An aspartate sits in a loop between two helices of the Paenibacillus UPF0122 protein PSTEL_16630, beside a phenylalanine and among other acidic residues. Our binder, an antibody Fv, places its heavy chain over this loop and its light chain against neighbouring helices.

Target sequence: MSQGNRLEKTNRINLLFAFYEPLLTDKQQTFLKYYFHDDFSLGEIAAEFEISRQAVYEHIKRAEQVLENYETKLGLLSKHETRTMYFGELRRIRNEAALPESYGQRLNEIVDSLENLE

Starting Fv: VH: QVQLQESGPGLVKPSQTLSLTCSFSGFSRLISLRGGGWIRQPSGKGLEWLAHIYHDDDKHYNPSLKSRLTISKDTSKNQVSLKITSVTAADTAVYFCARLNERMNIFPSWGQGTLVTVSS VL: DIQMTQSTSSLSASVGDRVTITCRASQSISIYLNWYQQKPGKAVKLLIYWTFIRQSGVPSRFSGSGSGTDYTLTISSLQQEDFATYFCQQINSLPWTFGQGTKLEIK

Structure prediction before any mutation:
């Protein structure tokens, strides 16, 4: 897990972005994509948009605050994590319980359908 | 936009050192190389991660080849290089370089690969 | 080392089909699982990272799911350009490892 610890804060912001991107302004989406997805430095983004490195940093931090505010109110990431845990438990129970074939097949269909809603 | 091109010898004799260079281009004027990595694929087989390097020169190697691998970068030339010492026929593969997104530890952009054959 | 297993090496399907490709880790990798697409003569393409996040420019018909040890890539309506070999990769711990690949062929 050594690489996971290096990524922990970045993990959260990118996961929030995946859920809330459509609610961000176009500029917020652009700065977050350049910074996290394209791995541009603050200086490179600053040069691209002809603004200061500090201004880029402030735009990114503001966008991060907006993402956290949406998560505080909507909890889409937290709910997704909880549902994923329970889907894992359901699959484990299905495998261990030796259900009749028709029930096991139907359960698979239901769990898969619920996962695909997201 | 960012384009990656591997450069290598094509044919290498056993026991020699294989040297590969990845050149990055297509950056906007003020965007530069950050991290990169190397992955190989023997004919008809899967992908094998070899090494990657971060912008701050933090380096990681596949332990199955660690004593034979050296990764380096030259930021002024936008290049990442790999050396593999003491090659054998088992090192015959297509070698890919890839850009490392350091914030997510993913390879979002790859070169097309270069075939290296180890044969006497 | 964490072994990644793609139990199906080859899969045939028709345009328009829903296709699911699976990947199993030898131990939990949390959510740190990526999917790549490889076509002959072309650069390998990142499709999905961290289990379900679609890379920019990847069509919405591609989606990923899973947790712990069991992961899937789903193509909801297969297109002619989707025939390729698909690899999973874990980045939970070093060494980073790939599955052996699943070749998707069009009937």
């Amino acid at each position: 897990m050594s690489q996971g610890n290096r990524l922990e804060k970045t993990n959260r912001i990118n996961l929030l972005f995946a859920f809330y991107e459509p609610l961000l302004t176009d500029k917020q989406q652009t700065f977050l994509k350049y910074y996290f997805h394209d791995d541009f430095s603050l200086g490179e983004i600053a040069a691209e948009f002809e603004i200061s490195r500090q201004a880029v940093y402030e735009h990114i931090k503001r966008a991060e605050q907006v993402l956290e505010n949406y998560e505080t109110k909507l909890g889409l990431l937290s709910k997704h994590e909880t549902r994923t845990m329970y889907f894992g438990e359901l699959r484990r129970i299905r495998n261990e319980a030796a259900l009749p074939e028709s029930y096991g097949q139907r359960l698979n269909e239901i769990v898969d359908s619920l996962e695909n809603l997201e | 936009q960012v384009q990656l091109q591997e450069s290598g010898p094509g044919l290498v004799k056993p026991s020699q050192t294989l040297s590969l260079t990845c050149s990055f281009s297509g950056f906007s004027r003020l965007i530069s190389l950050r991290g990169g990595g190397w992955i190989r694929q023997p004919s008809g087989k899967g992908l094998e991660w070899l090494a990657h390097i971060y912008h701050d020169d933090d380096k990681h190697y596949n332990p199955s080849l660690k004593s034979r691998l050296t990764i380096s970068k030259d930021t002024s030339k936008n290049q990442v290089s790999l050396k593999i010492t003491s090659v054998t026929a088992a090192d015959t593969a297509v070698y890919f370089c890839a850009r490392l997104n350091e914030r997510m530890n993913i390879f979002p952009s790859w070169g097309q690969g270069t075939l290296v054959t180890v044969s006497s | 080392d964490i072994q990644m297993t793609q139990s199906t090496s080859s899969l045939s399907a028709s345009v328009g089909d829903r296709v699911t490709i699976t990947c199993r880790a030898s131990q939990s990798i949390s959510i740190y699982l990526n999917w790549y697409q490889q076509k002959p003569g072309k650069a390998v393409k990142l499709l999905i990272y961290w289990t379900f996040i679609r890379q920019s420019g990847v069509p919405s018909r591609f989606s990923g799911s899973g947790s712990g040890t069991d992961y899937t890539l789903t193509i909801s309506s297969l297109q002619q350009e989707d025939f390729a070999t698909y690899f999973c990769q874990q980045i939970n711990s070093l060494p980073w490892t790939f599955g052996q690949g699943t070749k998707l062929e069009i009937k």

All structures and binding effects here are computed, not measured. Numbering runs sequentially along each chain, and residues without a heavy-chain or light-chain label are the target's. Substitutions carry forward only when they improve on the running best.

## Round 1: heavy-chain R34H

In CDR-H1, the arginine forms a salt bridge with D39. In the predictions, histidine appears to be neutral. It hydrogen-bonds to E44 and the D39 backbone and rests against F40, which probably offsets the lost bridge.

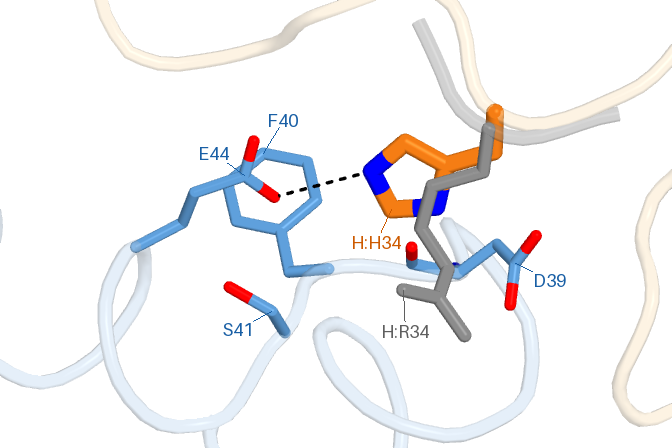
Heavy-chain R34H, old side chain gray and new orange, with target D39, F40, S41 and E44 in blue. In every panel, a dashed line is a polar contact in that particular model; the text goes by what most predictions agree on, which may be fewer bonds.

## Round 2: heavy-chain I31H

This CDR-H1 isoleucine lies against F40 and E44. The variant's predicted binding outperforms the start, making it the running best. Histidine keeps F40 and hydrogen-bonds to E44 and the D38 backbone, while heavy-chain L30 reaches E48. A compact polar ring seems to suit this partly aromatic, partly acidic patch.

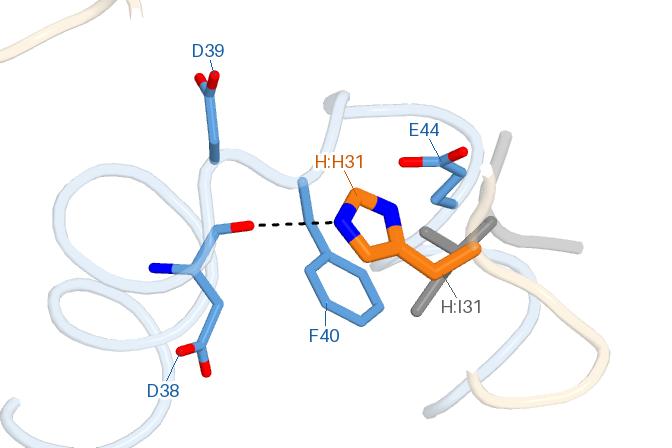
Heavy-chain I31H with target D38, D39, F40 and E44.

## Round 3: heavy-chain H31Q and M104P

The histidine spans D38, F40 and E44, and the CDR-H3 methionine contacts N14, F36 and H37. With both substitutions in place, the modelled binder underperforms the running best. Glutamine retains only F40, and proline merely grazes the target. Either loss could be responsible.

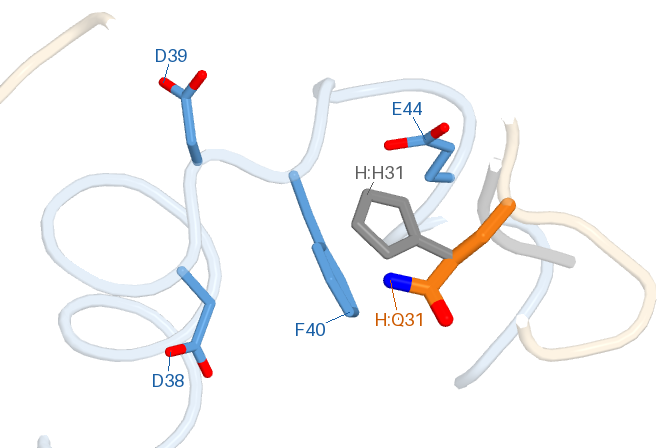
Heavy-chain H31Q with target D38, D39, F40 and E44.

## Round 4: light-chain I29V

This CDR-L1 isoleucine makes no lasting target contact. The change leaves predicted affinity about the same. Valine also stays clear, so the missing methyl presumably matters little.

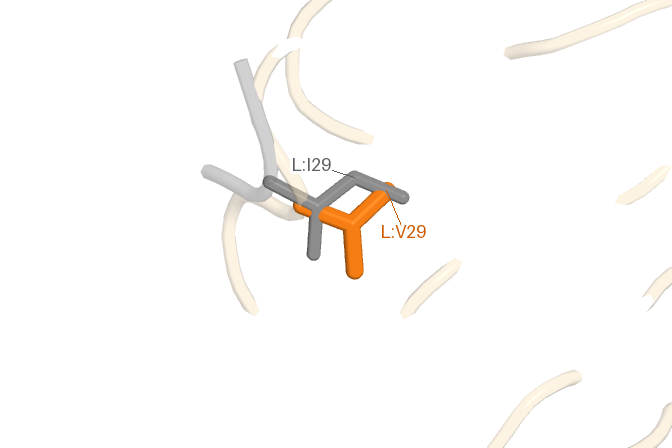
Light-chain I29V, with no target residue close enough to draw.

## Round 5: heavy-chain R99E

At the base of CDR-H3, the arginine brushes H37, D38 and D39. As computed, glutamate appears to compromise binding. It holds no contact, and the acidic patch may repel it: charge can matter without close packing.

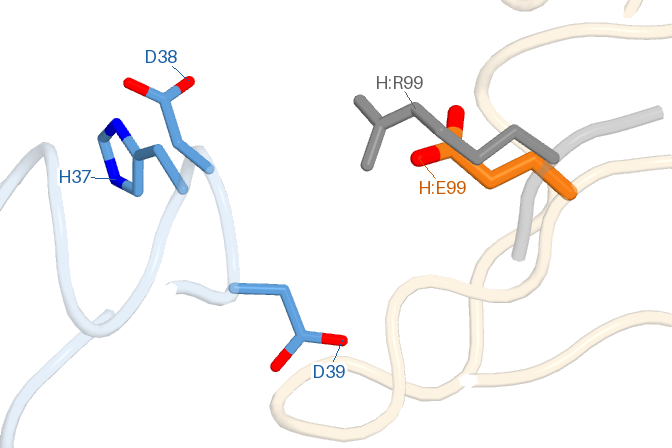
Heavy-chain R99E with target H37, D38 and D39.

## Round 6: heavy-chain H31W and light-chain W50T

The histidine bonds to D38 and E44, while the CDR-L2 tryptophan covers N11, N14 and L15. The variant's predicted binding falls below the running best. Both replacements only skim the target, and light-chain F52 loses F19. One may be too bulky and the other too small, but their effects cannot be separated.

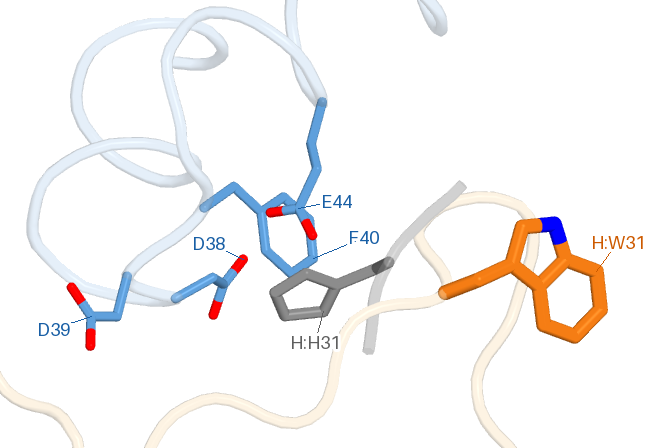
Heavy-chain H31W with target D38, D39, F40 and E44.

## Round 7: light-chain F52E

This CDR-L2 phenylalanine sits against L15, F19 and H80. With glutamate in place, the binder is predicted to underperform the running best. It gains a hydrogen bond to H80 but gives up L15 and F19, and light-chain I53 loses A18. A carboxylate seems a poor exchange for hydrophobic packing here.

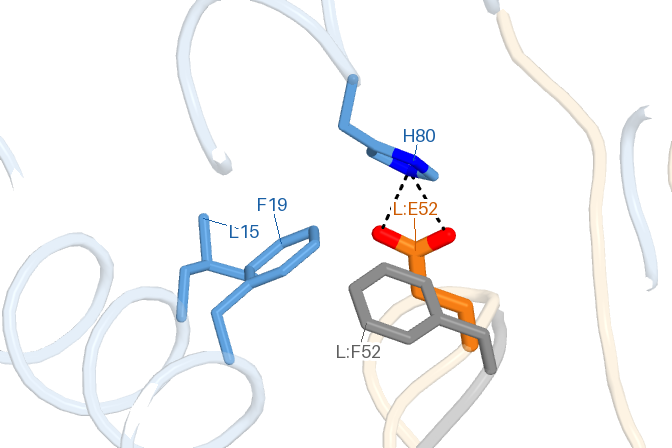
Light-chain F52E with target L15, F19 and H80.

## Round 8: heavy-chain H31R

Here the histidine touching D38, F40 and E44 is replaced alone. The change decreases predicted affinity. Yet arginine keeps F40, bonds to the D38 and D39 backbones and forms a salt bridge with E44. Those contacts do not explain the drop, though heavy-chain L30 loses E48, hinting that the longer side chain disturbs the loop's fit.

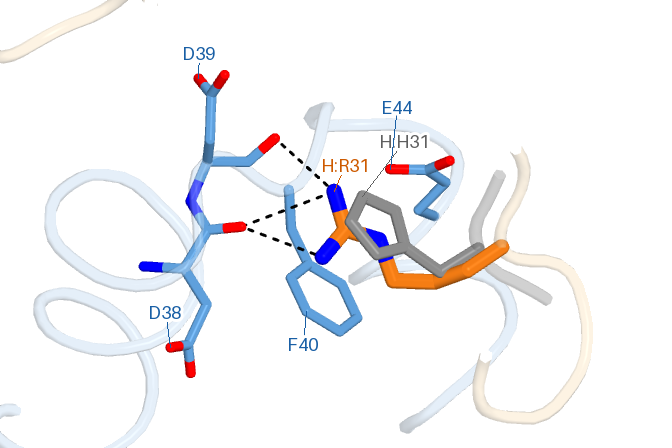
Heavy-chain H31R with target D38, D39, F40 and E44.

## Round 9: heavy-chain E102A

This CDR-H3 glutamate hydrogen-bonds through its backbone to D39, bringing like charges together. In the modelling, alanine appears to be neutral. The backbone bond survives and heavy-chain S32 gains bonds to E44, but heavy-chain R34 loses its D39 salt bridge, perhaps cancelling the relief from repulsion.

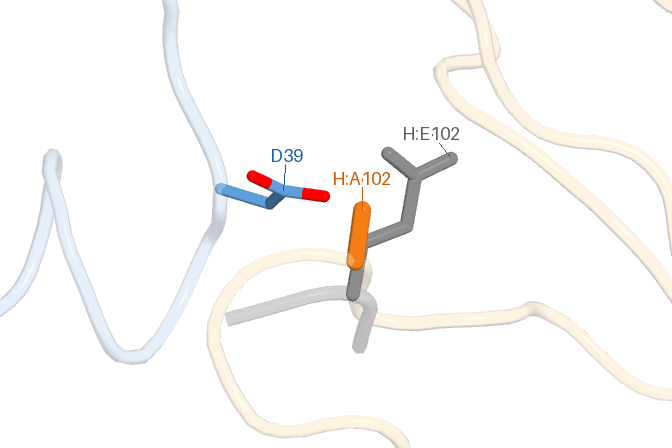
Heavy-chain E102A with target D39.

## Round 10: heavy-chain L30V

The CDR-H1 leucine leans on E48. The variant's computed binding surpasses the running best, so valine is carried forward. It touches both A47 and E48, although heavy-chain R34 lets go of D39. The shorter, branched side chain probably sits more snugly against this helix.

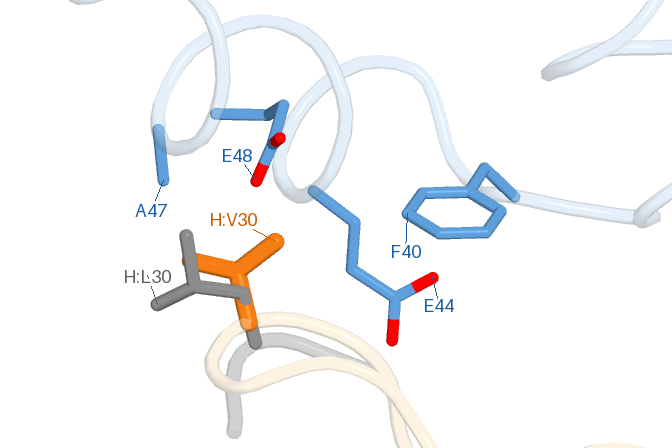
Heavy-chain L30V with target F40, E44, A47 and E48.

## Round 11: heavy-chain M104L

The methionine now contacts N14 and H37. With leucine in place, the modelled binder matches the running best. Leucine keeps only N14 and light-chain S65 loses a hydrogen bond to E115, but heavy-chain R34 regains its D39 salt bridge, possibly compensating.

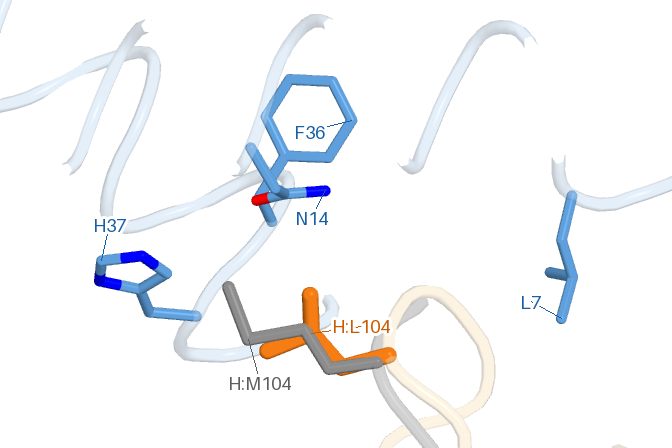
Heavy-chain M104L with target L7, N14, F36 and H37.

## Round 12: heavy-chain N105G

This CDR-H3 asparagine rests on Q3. The change does not appreciably alter predicted affinity. Glycine loses that contact while heavy-chain R34 recovers D39, so the asparagine's contribution seems small or easily offset.

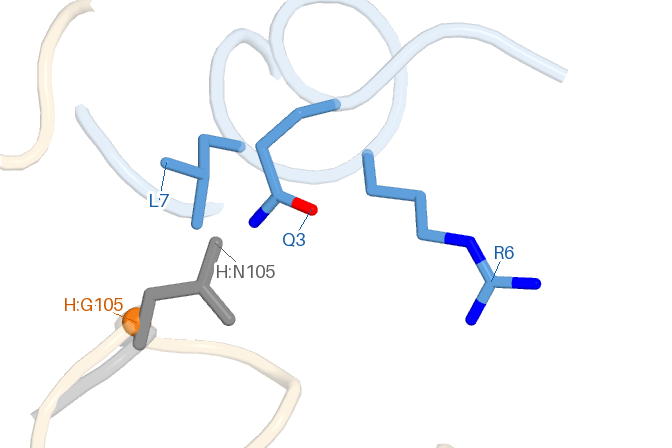
Heavy-chain N105G with target Q3, R6 and L7.

## Round 13: heavy-chain D58Q

This CDR-H2 aspartate, paired with R6 in the starting design, now only grazes it. Computationally, glutamine appears to be neutral. It makes no persistent contact, and there is probably little left to lose.

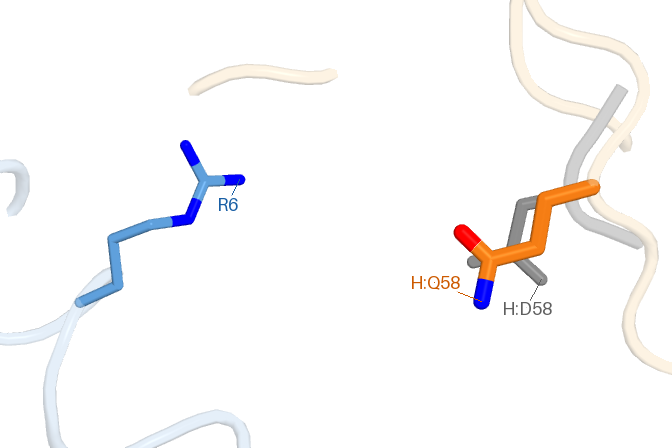
Heavy-chain D58Q with target R6.

## Round 14: heavy-chain N101K and R103N

In CDR-H3, the asparagine bonds to the F36 and H37 backbones. The arginine bonds to those of Y35 and F40, lies along Y35 and F36, and pairs with D39. The variant's predicted binding falls far below the running best.

The new lysine loses the F36 bond, and the new asparagine loses the F40 bond and the salt bridge. The Fv shifts, making some fresh contacts but breaking those of heavy-chain V30 with A47 and E48 and the heavy-chain H31 bond to E44. The original pair probably anchors the pose, though neither substitution is tested alone.

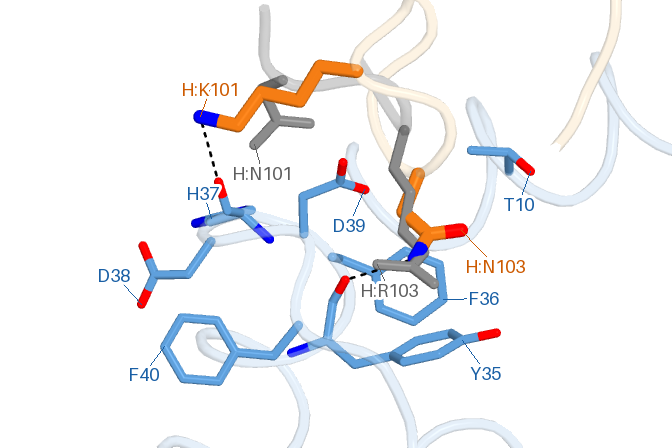
Heavy-chain N101K and R103N with target T10 and Y35 through F40.

## Round 15: heavy-chain E102T and R103K

The glutamate holds a like charge near D39, while the arginine pairs with D39 and engages Y35, F36 and F40. With both substitutions in place, the binder is predicted to outperform the running best, and both are kept. Lysine preserves the arginine's contacts, and threonine adds a side-chain hydrogen bond to D39. Since alanine brings no gain at heavy-chain position 102, removing the charge seems insufficient; the added bond, the lysine or both may help.

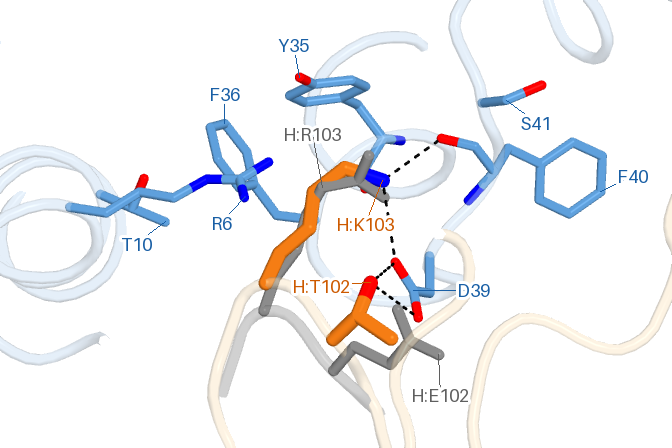
Heavy-chain E102T and R103K with target Y35, F36, D39 and F40.

## Round 16: heavy-chain L100Y and light-chain Y32S

The CDR-H3 leucine lightly touches D39, and the CDR-L1 tyrosine packs against N11 and hydrogen-bonds to it. Together, the changes decrease expected affinity. The new tyrosine still only brushes D39, while serine loses N11. That loss is the likelier cause, though it is not isolated.

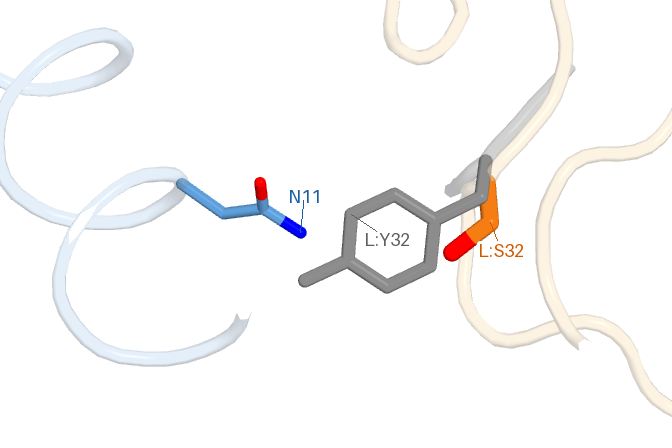
Light-chain Y32S with target N11.

## Round 17: heavy-chain N105G

In this background, the asparagine just skims Q3 and L7. In the predictions, glycine again appears to be neutral. It has no stable contact, supporting the view that this side chain is dispensable.

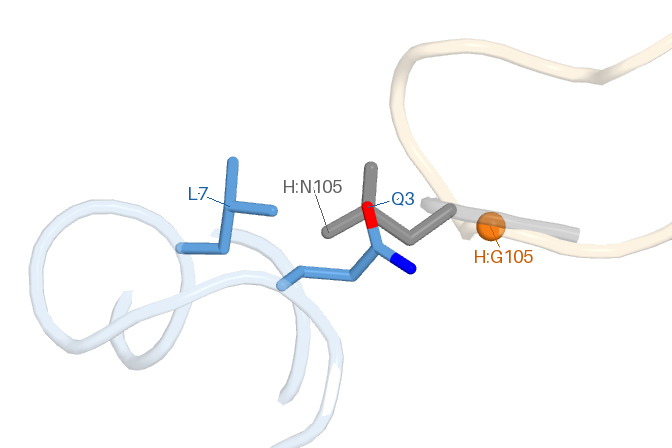
Heavy-chain N105G with target Q3 and L7.

## What the predictions favor

The overall best carries heavy-chain L30V, I31H, E102T and R103K. It ranks far above the start in predicted binding, with a confidently modelled interface.

Final Fv: VH: QVQLQESGPGLVKPSQTLSLTCSFSGFSRVHSLRGGGWIRQPSGKGLEWLAHIYHDDDKHYNPSLKSRLTISKDTSKNQVSLKITSVTAADTAVYFCARLNTKMNIFPSWGQGTLVTVSS VL: DIQMTQSTSSLSASVGDRVTITCRASQSISIYLNWYQQKPGKAVKLLIYWTFIRQSGVPSRFSGSGSGTDYTLTISSLQQEDFATYFCQQINSLPWTFGQGTKLEIK

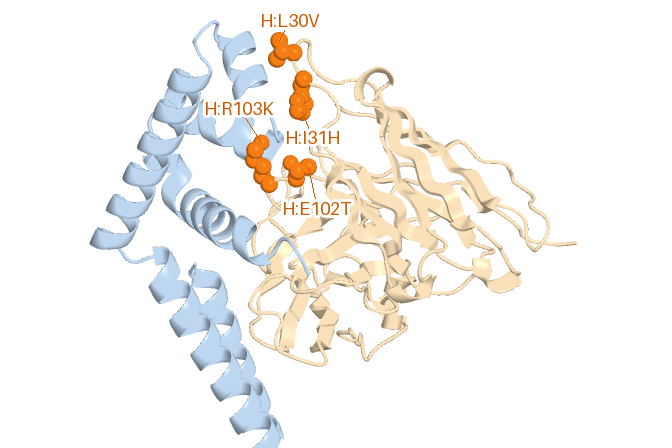
The final complex, target pale blue and binder pale orange, with side chains that differ from the start as orange spheres.

The predictions favor a CDR-H3 that grips the backbone from Y35 to F40 and complements D39: asparagine at heavy-chain 101, and threonine with lysine at 102 and 103. In CDR-H1, they prefer histidine at heavy-chain 31, combining F40 packing with hydrogen bonds, and a compact valine at 30 against A47 and E48. The helical face from N11 to F19 appears to want aromatics, most clearly light-chain F52, and probably light-chain W50 and Y32.

They disfavor glutamate near the acidic loop at heavy-chain 99 or on the hydrophobic patch at light-chain 52, arginine at heavy-chain 31 despite its salt bridge, and above all heavy-chain N101K with R103N. Heavy-chain 34, 58 and 105 and light-chain 29 tolerate the substitutions tried, and heavy-chain 104 accepts leucine.